Scientist: One glutamate stands out on our target, acyl carrier protein from Bacillaceae: it sits on an acidic helix, ringed by the starting antibody's positive side chains.

The target is MEINNECFIKILKQFVKQDIEDNWETNLGDLGIDSMASIEVLLEIEENYNISFPDELLTADTFSSAKSLWESLELLLVNEGSENEGIV

The starting design is VH: EVHLVESGGALVKPGGSLKLSCAASGFSIIFDQMSWVRQTPDKRLEWVATIPPAIDLTYYPDSVKGQFTISRDNAKNTLYLQMSSLKSEDTAMYYCSIKENPDMHYWGQGTSVTVSS VL: DVLMTQTPLSLPVSLGDQASISCKSSQSLLRGGSYRYLEWYLQKPGQSPKLLVYKGSKLASGVPDRFSGSGSGTDFTLKISRVEAEDLGTYYCFQKFQKPRAFGGGTKLEIK

Backbone model:
Amino acid sequence: MEINNECFIKILKQFVKQDIEDNWETNLGDLGIDSMASIEVLLEIEENYNISFPDELLTADTFSSAKSLWESLELLLVNEGSENEGIV
Amino acid sequence: EVHLVESGGALVKPGGSLKLSCAASGFSIIFDQMSWVRQTPDKRLEWVATIPPAIDLTYYPDSVKGQFTISRDNAKNTLYLQMSSLKSEDTAMYYCSIKENPDMHYWGQGTSVTVSS
Amino acid sequence: DVLMTQTPLSLPVSLGDQASISCKSSQSLLRGGSYRYLEWYLQKPGQSPKLLVYKGSKLASGVPDRFSGSGSGTDFTLKISRVEAEDLGTYYCFQKFQKPRAFGGGTKLEIK
Repeated sequence: MEINNECFIKILKQFVKQDIEDNWETNLGDLGIDSMASIEVLLEIEENYNISFPDELLTADTFSSAKSLWESLELLLVNEGSENEGIV
Repeated sequence: EVHLVESGGALVKPGGSLKLSCAASGFSIIFDQMSWVRQTPDKRLEWVATIPPAIDLTYYPDSVKGQFTISRDNAKNTLYLQMSSLKSEDTAMYYCSIKENPDMHYWGQGTSVTVSS
Repeated sequence: DVLMTQTPLSLPVSLGDQASISCKSSQSLLRGGSYRYLEWYLQKPGQSPKLLVYKGSKLASGVPDRFSGSGSGTDFTLKISRVEAEDLGTYYCFQKFQKPRAFGGGTKLEIK
């Protein structure tokens, strides 16, 4: 299932001047997101989406690109929506 | 320009139900976090429901959990608050709000709900 | 739950006065080196609330610089350097640090 990513892109635009969609797989560090900015990006995402990233997703791989970060978020959003429905 | 208009407030007897609407223009409601906030007659503000962008992962405080349901109709660009088992303490002005950016939030004018015998 | 306590409940002023409003949280609101989850709102008579300060100290769009927010730990302050008639109304602090999100009880800024 694909979830709309416009809010996620708007969040990243607060930190990155380059076009996010043209740089979907570009290393976020190369776009100017250092360790401190990565924390701010995380906190902005968690606040907007009302979720918390588990510690196992707080890795360099997750924050390597907009794509990696989005895919991790999307997985969390899908799993949060299905946890209370049990096995299917 | 973002514009929010609430409607559906009414005088209702205890135990009754009511559905509030918030019609949005100037943006698509799928893209931003939206909330319902109520203001009781003593002017206290209480956050009562939130729906995140793009998904129906909703949140409520314990005071209204199981009583209120936030939802949206993306085709109508409209946010809803379904209220059931209404009590006198639910009497309030109900606002919808949107966080468009960290520095820019919008609120509607509110719709009044009175729960009285 | 995080409790938000505002003082004073009512603050009578003359136009041109300096005003200071206190908000205290029951636990620290620091996360990631900032107080990004603290906001201040103004509700003018007959209007809906409007954002004044976000992330603890940053002025929202269109807010004049006579407003300032500050604080650390659990103690937060909103200051108005020279009160104007358009500043009258009720001020609320708000935390979205921990669910449930919560407003302070409000401080009414009114003419003496």

What holds them together?

Colleague: That glutamate, E47, pairs with heavy K99 and light K96 and R101, while heavy P52 and P53 rest against the target's Y49. Numbering is sequential along each chain, and residues without a heavy or light label belong to the target. All structures and binding outcomes here are computed, with no experiment behind them. Each variant is built on the best design so far and replaces it only if predicted binding is stronger.

Scientist: What does Y to R at light position 37 do?

Colleague: Predicted binding is about the same, so the starting design stays. The tyrosine lies against E47, whereas the arginine forms a salt bridge with E46. Light K55 gains a bridge to E44, but light R101 loses its own to E47, so the changes may cancel.

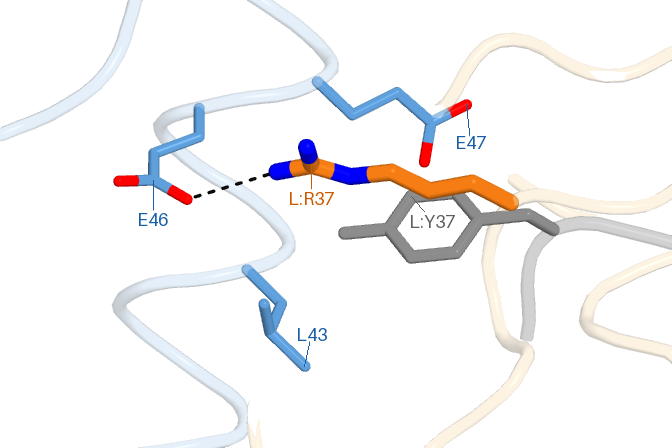
Y to R at light 37 near L43, E46 and E47, with the old side chain gray, the new one orange and target residues blue. In every panel, a dashed line is a polar contact in that particular model; some don't hold up in repeat predictions, and the text doesn't count them.

Scientist: And P to K at heavy position 102?

Colleague: Predicted binding is weaker. This CDR-H3 proline touches Q14, and its rigidity may help shape the loop. The lysine cannot be placed reliably, so contacts offer no explanation.

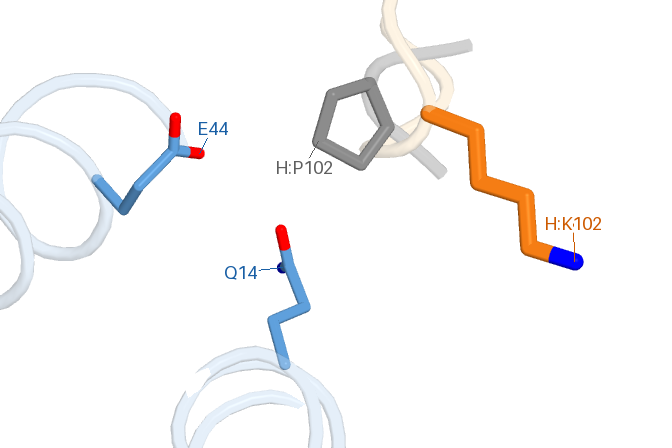
P to K at heavy 102, with the target's Q14 and E44.

Scientist: How about L to N at heavy position 57, in CDR-H2?

Colleague: Predicted binding is stronger, making this the best design so far. Leucine only leans on E80. Asparagine keeps that contact and hydrogen-bonds to the backbone of L77 and G81, so a polar amide seems to suit this helix end.

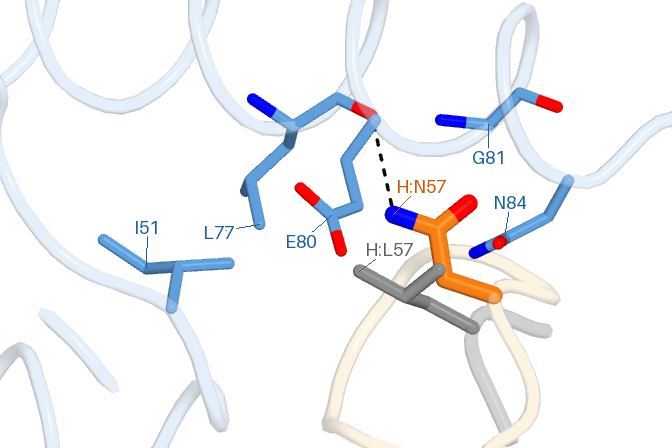
L to N at heavy 57, with the target's L77, E80 and G81.

Scientist: Nearby, what about I to P at heavy position 55?

Colleague: That weakens predicted binding. Isoleucine contacts L77, while proline meets I3 instead. Heavy P53 also loses Y49 and heavy A54 loses N4, suggesting that the proline unseats the loop.

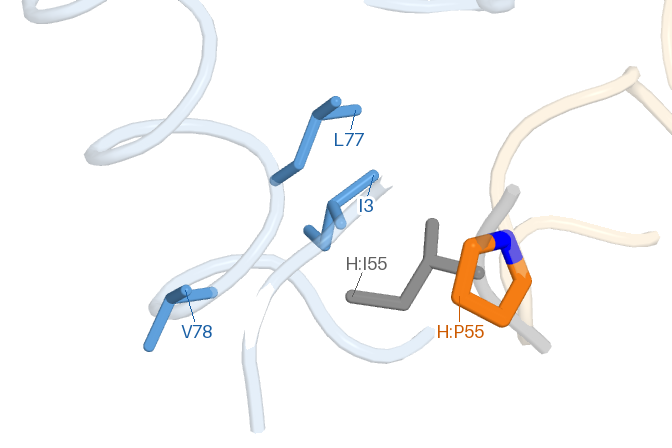
I to P at heavy 55, with the target's I3, L77 and V78.

Scientist: Suppose CDR-H1 takes both I to Y at heavy position 30 and D to Y at heavy position 32?

Colleague: Predicted binding is stronger, and both are carried forward. Heavy Y30 settles against N4, which isoleucine hardly reaches. Heavy Y32 gives up the aspartate's salt bridge and only grazes K10. The added aromatic surface may outweigh that loss, but neither substitution can be credited alone.

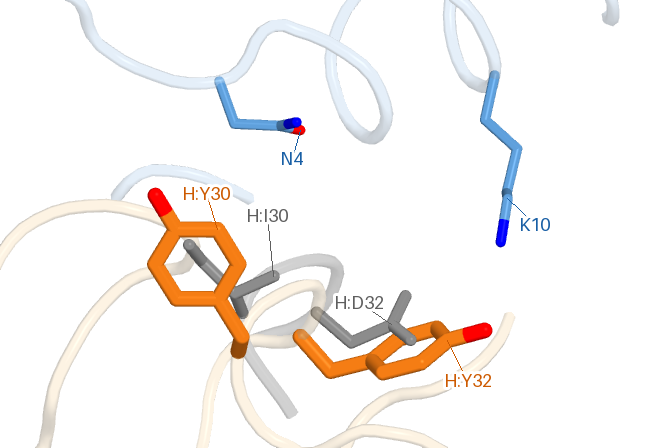
I to Y at heavy 30 and D to Y at heavy 32, with the target's N4 and K10.

Scientist: What comes of G to R at light position 32, in CDR-L1?

Colleague: Stronger predicted binding, and it joins the best design so far. Glycine has no lasting contact. Arginine lies along L42 and L43, forms a salt bridge with E46 and hydrogen-bonds to the F53 backbone. Its long stem and charged tip seem well matched to leucines bordered by acid.

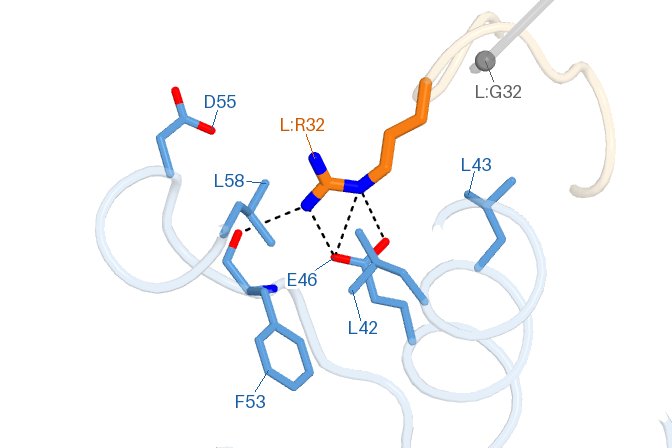
G to R at light 32, with the target's L42, L43, E46 and F53.

Scientist: In CDR-L3, how do Q to P at light position 98 and R to K at light position 101 fare together?

Colleague: The pair strengthens predicted binding and is kept. Neither residue at light 98 holds a contact, and the lysine merely brushes N50, to which the arginine hydrogen-bonds. Elsewhere, heavy T50 gains contact with N50 and heavy N101 bonds to Q14. The benefit may be indirect, as the substituted residues' contacts don't explain it.

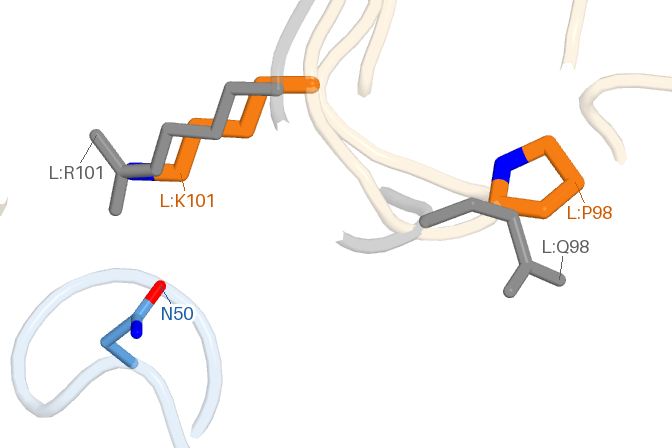
Q to P at light 98 and R to K at light 101, with the target's N50.

Scientist: And P to N at heavy position 52?

Colleague: Predicted binding is weaker. Asparagine keeps the proline's contact with Y49 and adds hydrogen bonds to its backbone and to N50. However, heavy T50 loses N50 and heavy N101 loses Q14. The proline's hold on the loop's shape may be worth more than the extra bonds.

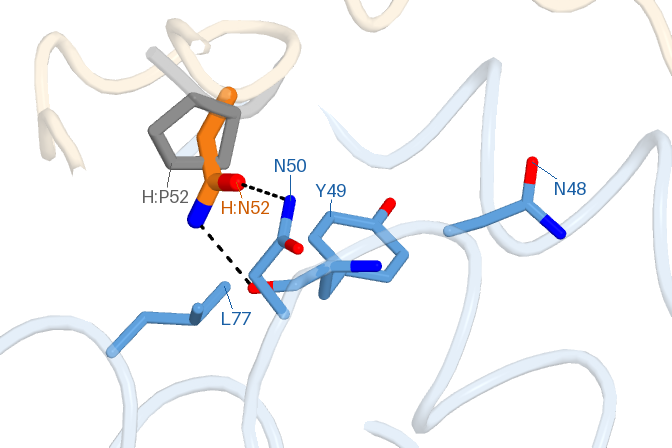
P to N at heavy 52, with the target's Y49 and N50.

Scientist: What about Q to W at heavy position 33 with N to Q at heavy position 101?

Colleague: Predicted binding is much weaker. The original glutamine hydrogen-bonds to the backbone of E47 and N48, and the asparagine to Q14. Neither replacement has a dependable modelled position. Tryptophan may be too bulky, but the two effects can't be separated.

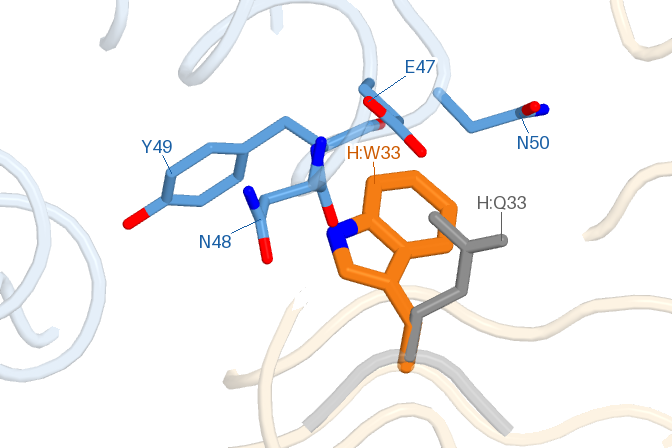
Q to W at heavy 33, with the variant laid onto the earlier design's pose beside the target's E47, N48, Y49 and N50.

Scientist: Does F to Y at heavy position 31 matter?

Colleague: Predicted binding hardly moves, so phenylalanine stays. Either ring sits against N4 and E6, and the added hydroxyl finds no evident partner.

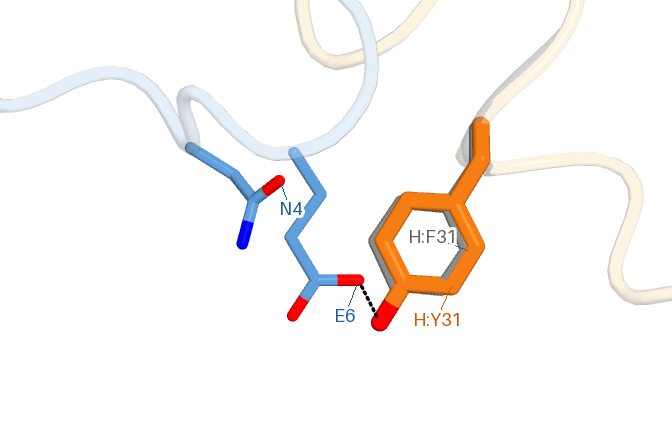
F to Y at heavy 31, with the target's N4 and E6.

Scientist: Take N to R at heavy position 101 with S to M at light position 34.

Colleague: Predicted binding holds level, and neither is kept. Methionine reaches I39, E40 and L43, where serine just skims L43. Arginine drops the asparagine's bond to Q14 and finds no steady partner. A gain and a loss could be offsetting each other.

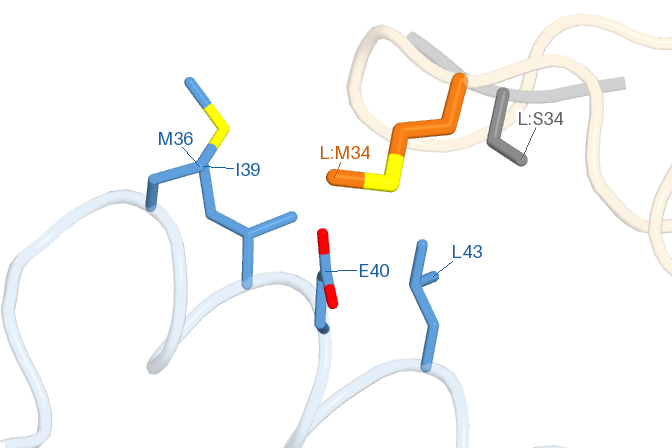
S to M at light 34, with the target's I39, E40 and L43.

Scientist: What does Q to I at heavy position 33 do by itself?

Colleague: It leaves predicted binding about the same, so glutamine stays. Isoleucine cannot make the side-chain hydrogen bonds to the E47 and N48 backbone, but it nestles against N48. Those bonds appear replaceable by a nonpolar contact of modest size.

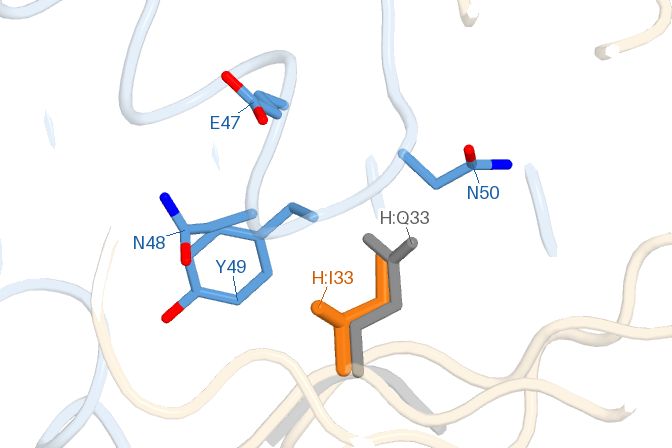
Q to I at heavy 33, with the target's E47 and N48.

Scientist: And N back to L at heavy position 57, with N to T at heavy position 101?

Colleague: Together they weaken predicted binding. Leucine touches E80 and N84 but loses the bond to the L77 backbone, and threonine loses the one to Q14. That fits the earlier preference for asparagine at heavy 57, though either substitution could contribute.

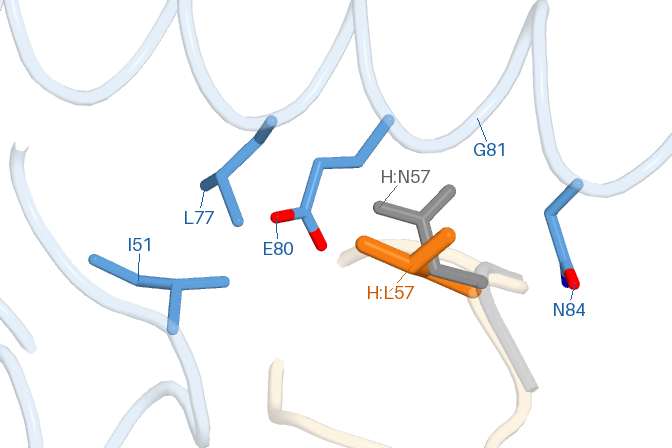
N to L at heavy 57, with the target's L77, E80 and N84.

Scientist: How does A to Q at heavy position 54 turn out?

Colleague: Predicted binding is far weaker. Alanine fits against N4. Glutamine hydrogen-bonds to N4 and to the backbone of N4 and C7, yet heavy F31, T50 and N101 all lose contacts. Making room for a longer side chain may displace the rest of the interface.

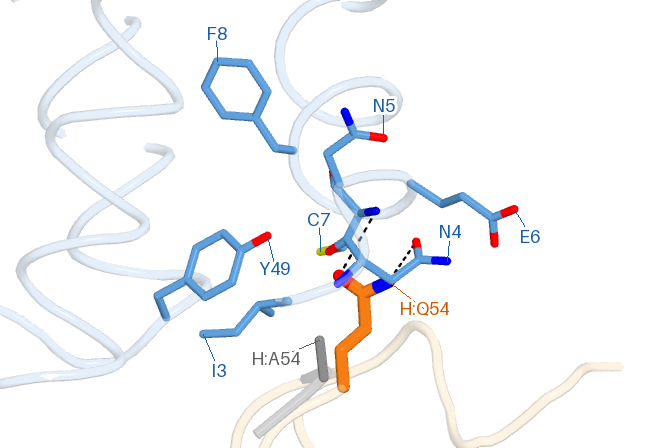
A to Q at heavy 54, with the target's N4 and C7.

Scientist: What about Y to N at heavy position 59?

Colleague: The result is much weaker predicted binding. Tyrosine lays its ring against N50 and hydrogen-bonds to E80. Asparagine scarcely reaches N50 and loses E80, so it is probably too short to span the two.

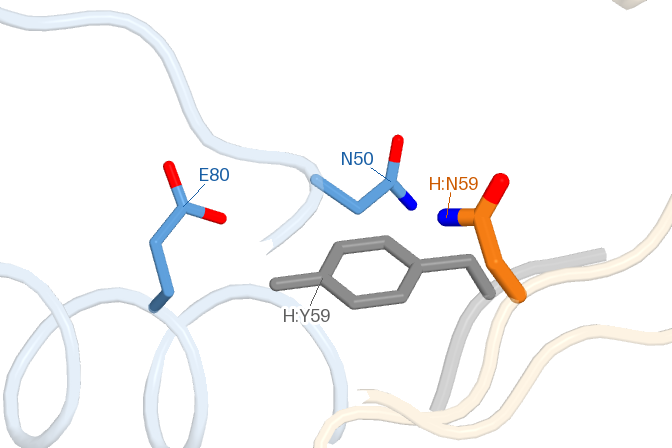
Y to N at heavy 59, with the target's N50 and E80.

Scientist: And K to S at light position 101?

Colleague: Predicted binding is essentially unchanged, so lysine stays. It has only a faint contact with N50, while serine meets V88 at the target's tail. Other tail contacts appear as some heavy-chain contacts fade. A positive charge seems unnecessary here.

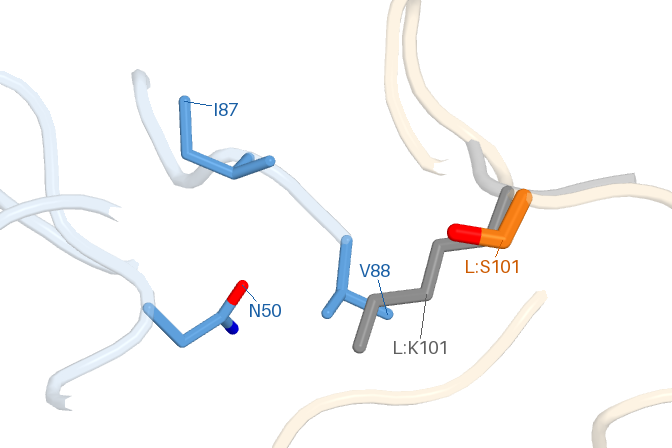
K to S at light 101, with the target's N50, I87 and V88.

Scientist: What follows from P to S at heavy position 53?

Colleague: Predicted binding becomes far weaker. Proline tucks against C7 and Y49. Serine trades that for a hydrogen bond to the N48 backbone, and heavy Q33 loses its own backbone bonds. The rigid, nonpolar ring probably both fills this spot and positions its neighbors.

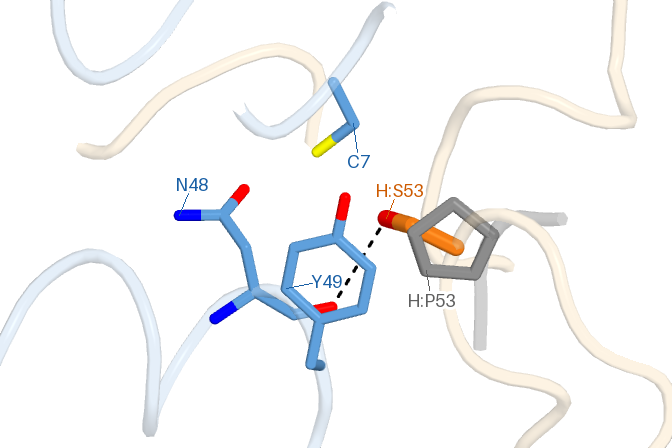
P to S at heavy 53, with the target's C7, N48 and Y49.

Scientist: How about A to Y at heavy position 54 with Y to K at light position 37?

Colleague: Predicted binding is much weaker. Heavy Y54 loses the alanine's contact with N4 and gains nothing stable, while heavy Y30 and F31 also lose contacts. Light K37 swaps the ring's contacts with L43 and E47 for a bond to the L43 backbone. Crowding at heavy 54 would fit the glutamine result, but the lysine may share the blame.

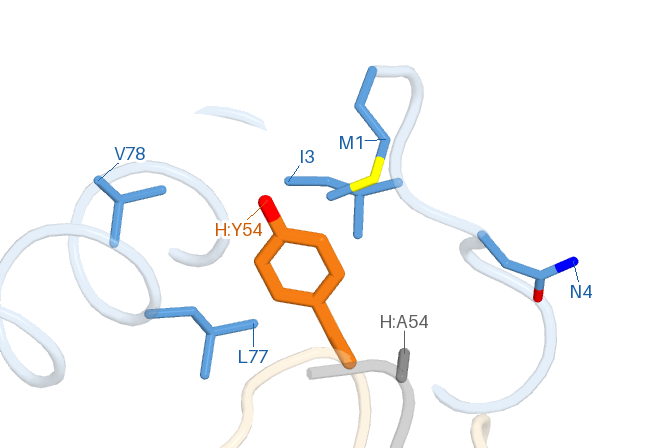
A to Y at heavy 54, with the target's I3, N4 and L77.

Scientist: Which design comes out best overall?

Colleague: The one with heavy Y30, Y32 and N57 and light R32, P98 and K101. Its predicted binding is far stronger than the starting design's, and its interface is modelled with confidence.

Its sequence is VH: EVHLVESGGALVKPGGSLKLSCAASGFSIYFYQMSWVRQTPDKRLEWVATIPPAIDNTYYPDSVKGQFTISRDNAKNTLYLQMSSLKSEDTAMYYCSIKENPDMHYWGQGTSVTVSS VL: DVLMTQTPLSLPVSLGDQASISCKSSQSLLRRGSYRYLEWYLQKPGQSPKLLVYKGSKLASGVPDRFSGSGSGTDFTLKISRVEAEDLGTYYCFQKFPKPKAFGGGTKLEIK

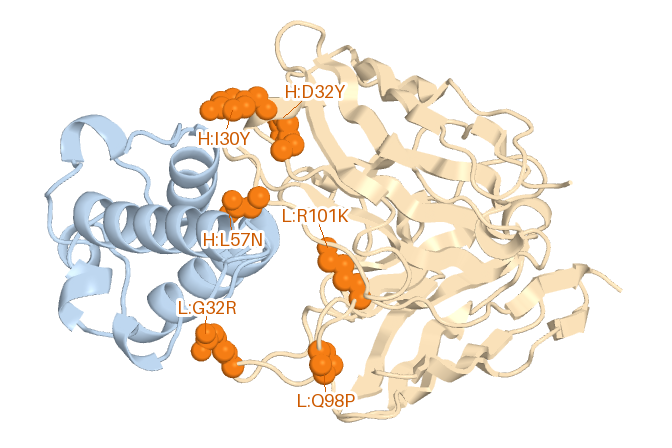
The whole final complex, with the target pale blue, the binder pale orange and side chains that differ from the start as orange spheres.

Scientist: So what does this target want from a binder?

Colleague: Along the acidic helix, the predictions favor long, positive side chains. Light R31, R32, R36, K55 and K96 and heavy K99 pair with E44, E46 and E47, and light R32 also covers the neighboring leucines. Added charge does not help everywhere, as light 37 and heavy 102 show.

Around N4, C7 and Y49, they favor a close fit: prolines at heavy 52 and 53, a small alanine at 54 and isoleucine at 55, flanked by aromatic rings at heavy 30 to 32, where Y32 ends up hydrogen-bonded to K10. Toward L77 and E80, they favor asparagine at heavy 57 to bond with the backbone and tyrosine at heavy 59 for its reach.

Heavy 31, heavy 33 and light 101 tolerate some change. The predictions disfavor enlarging heavy 54, shortening heavy 59, putting proline at heavy 55 or replacing the heavy-chain prolines at 52, 53 and 102. In CDR-H2 especially, a new hydrogen bond may not make up for a disturbed fit.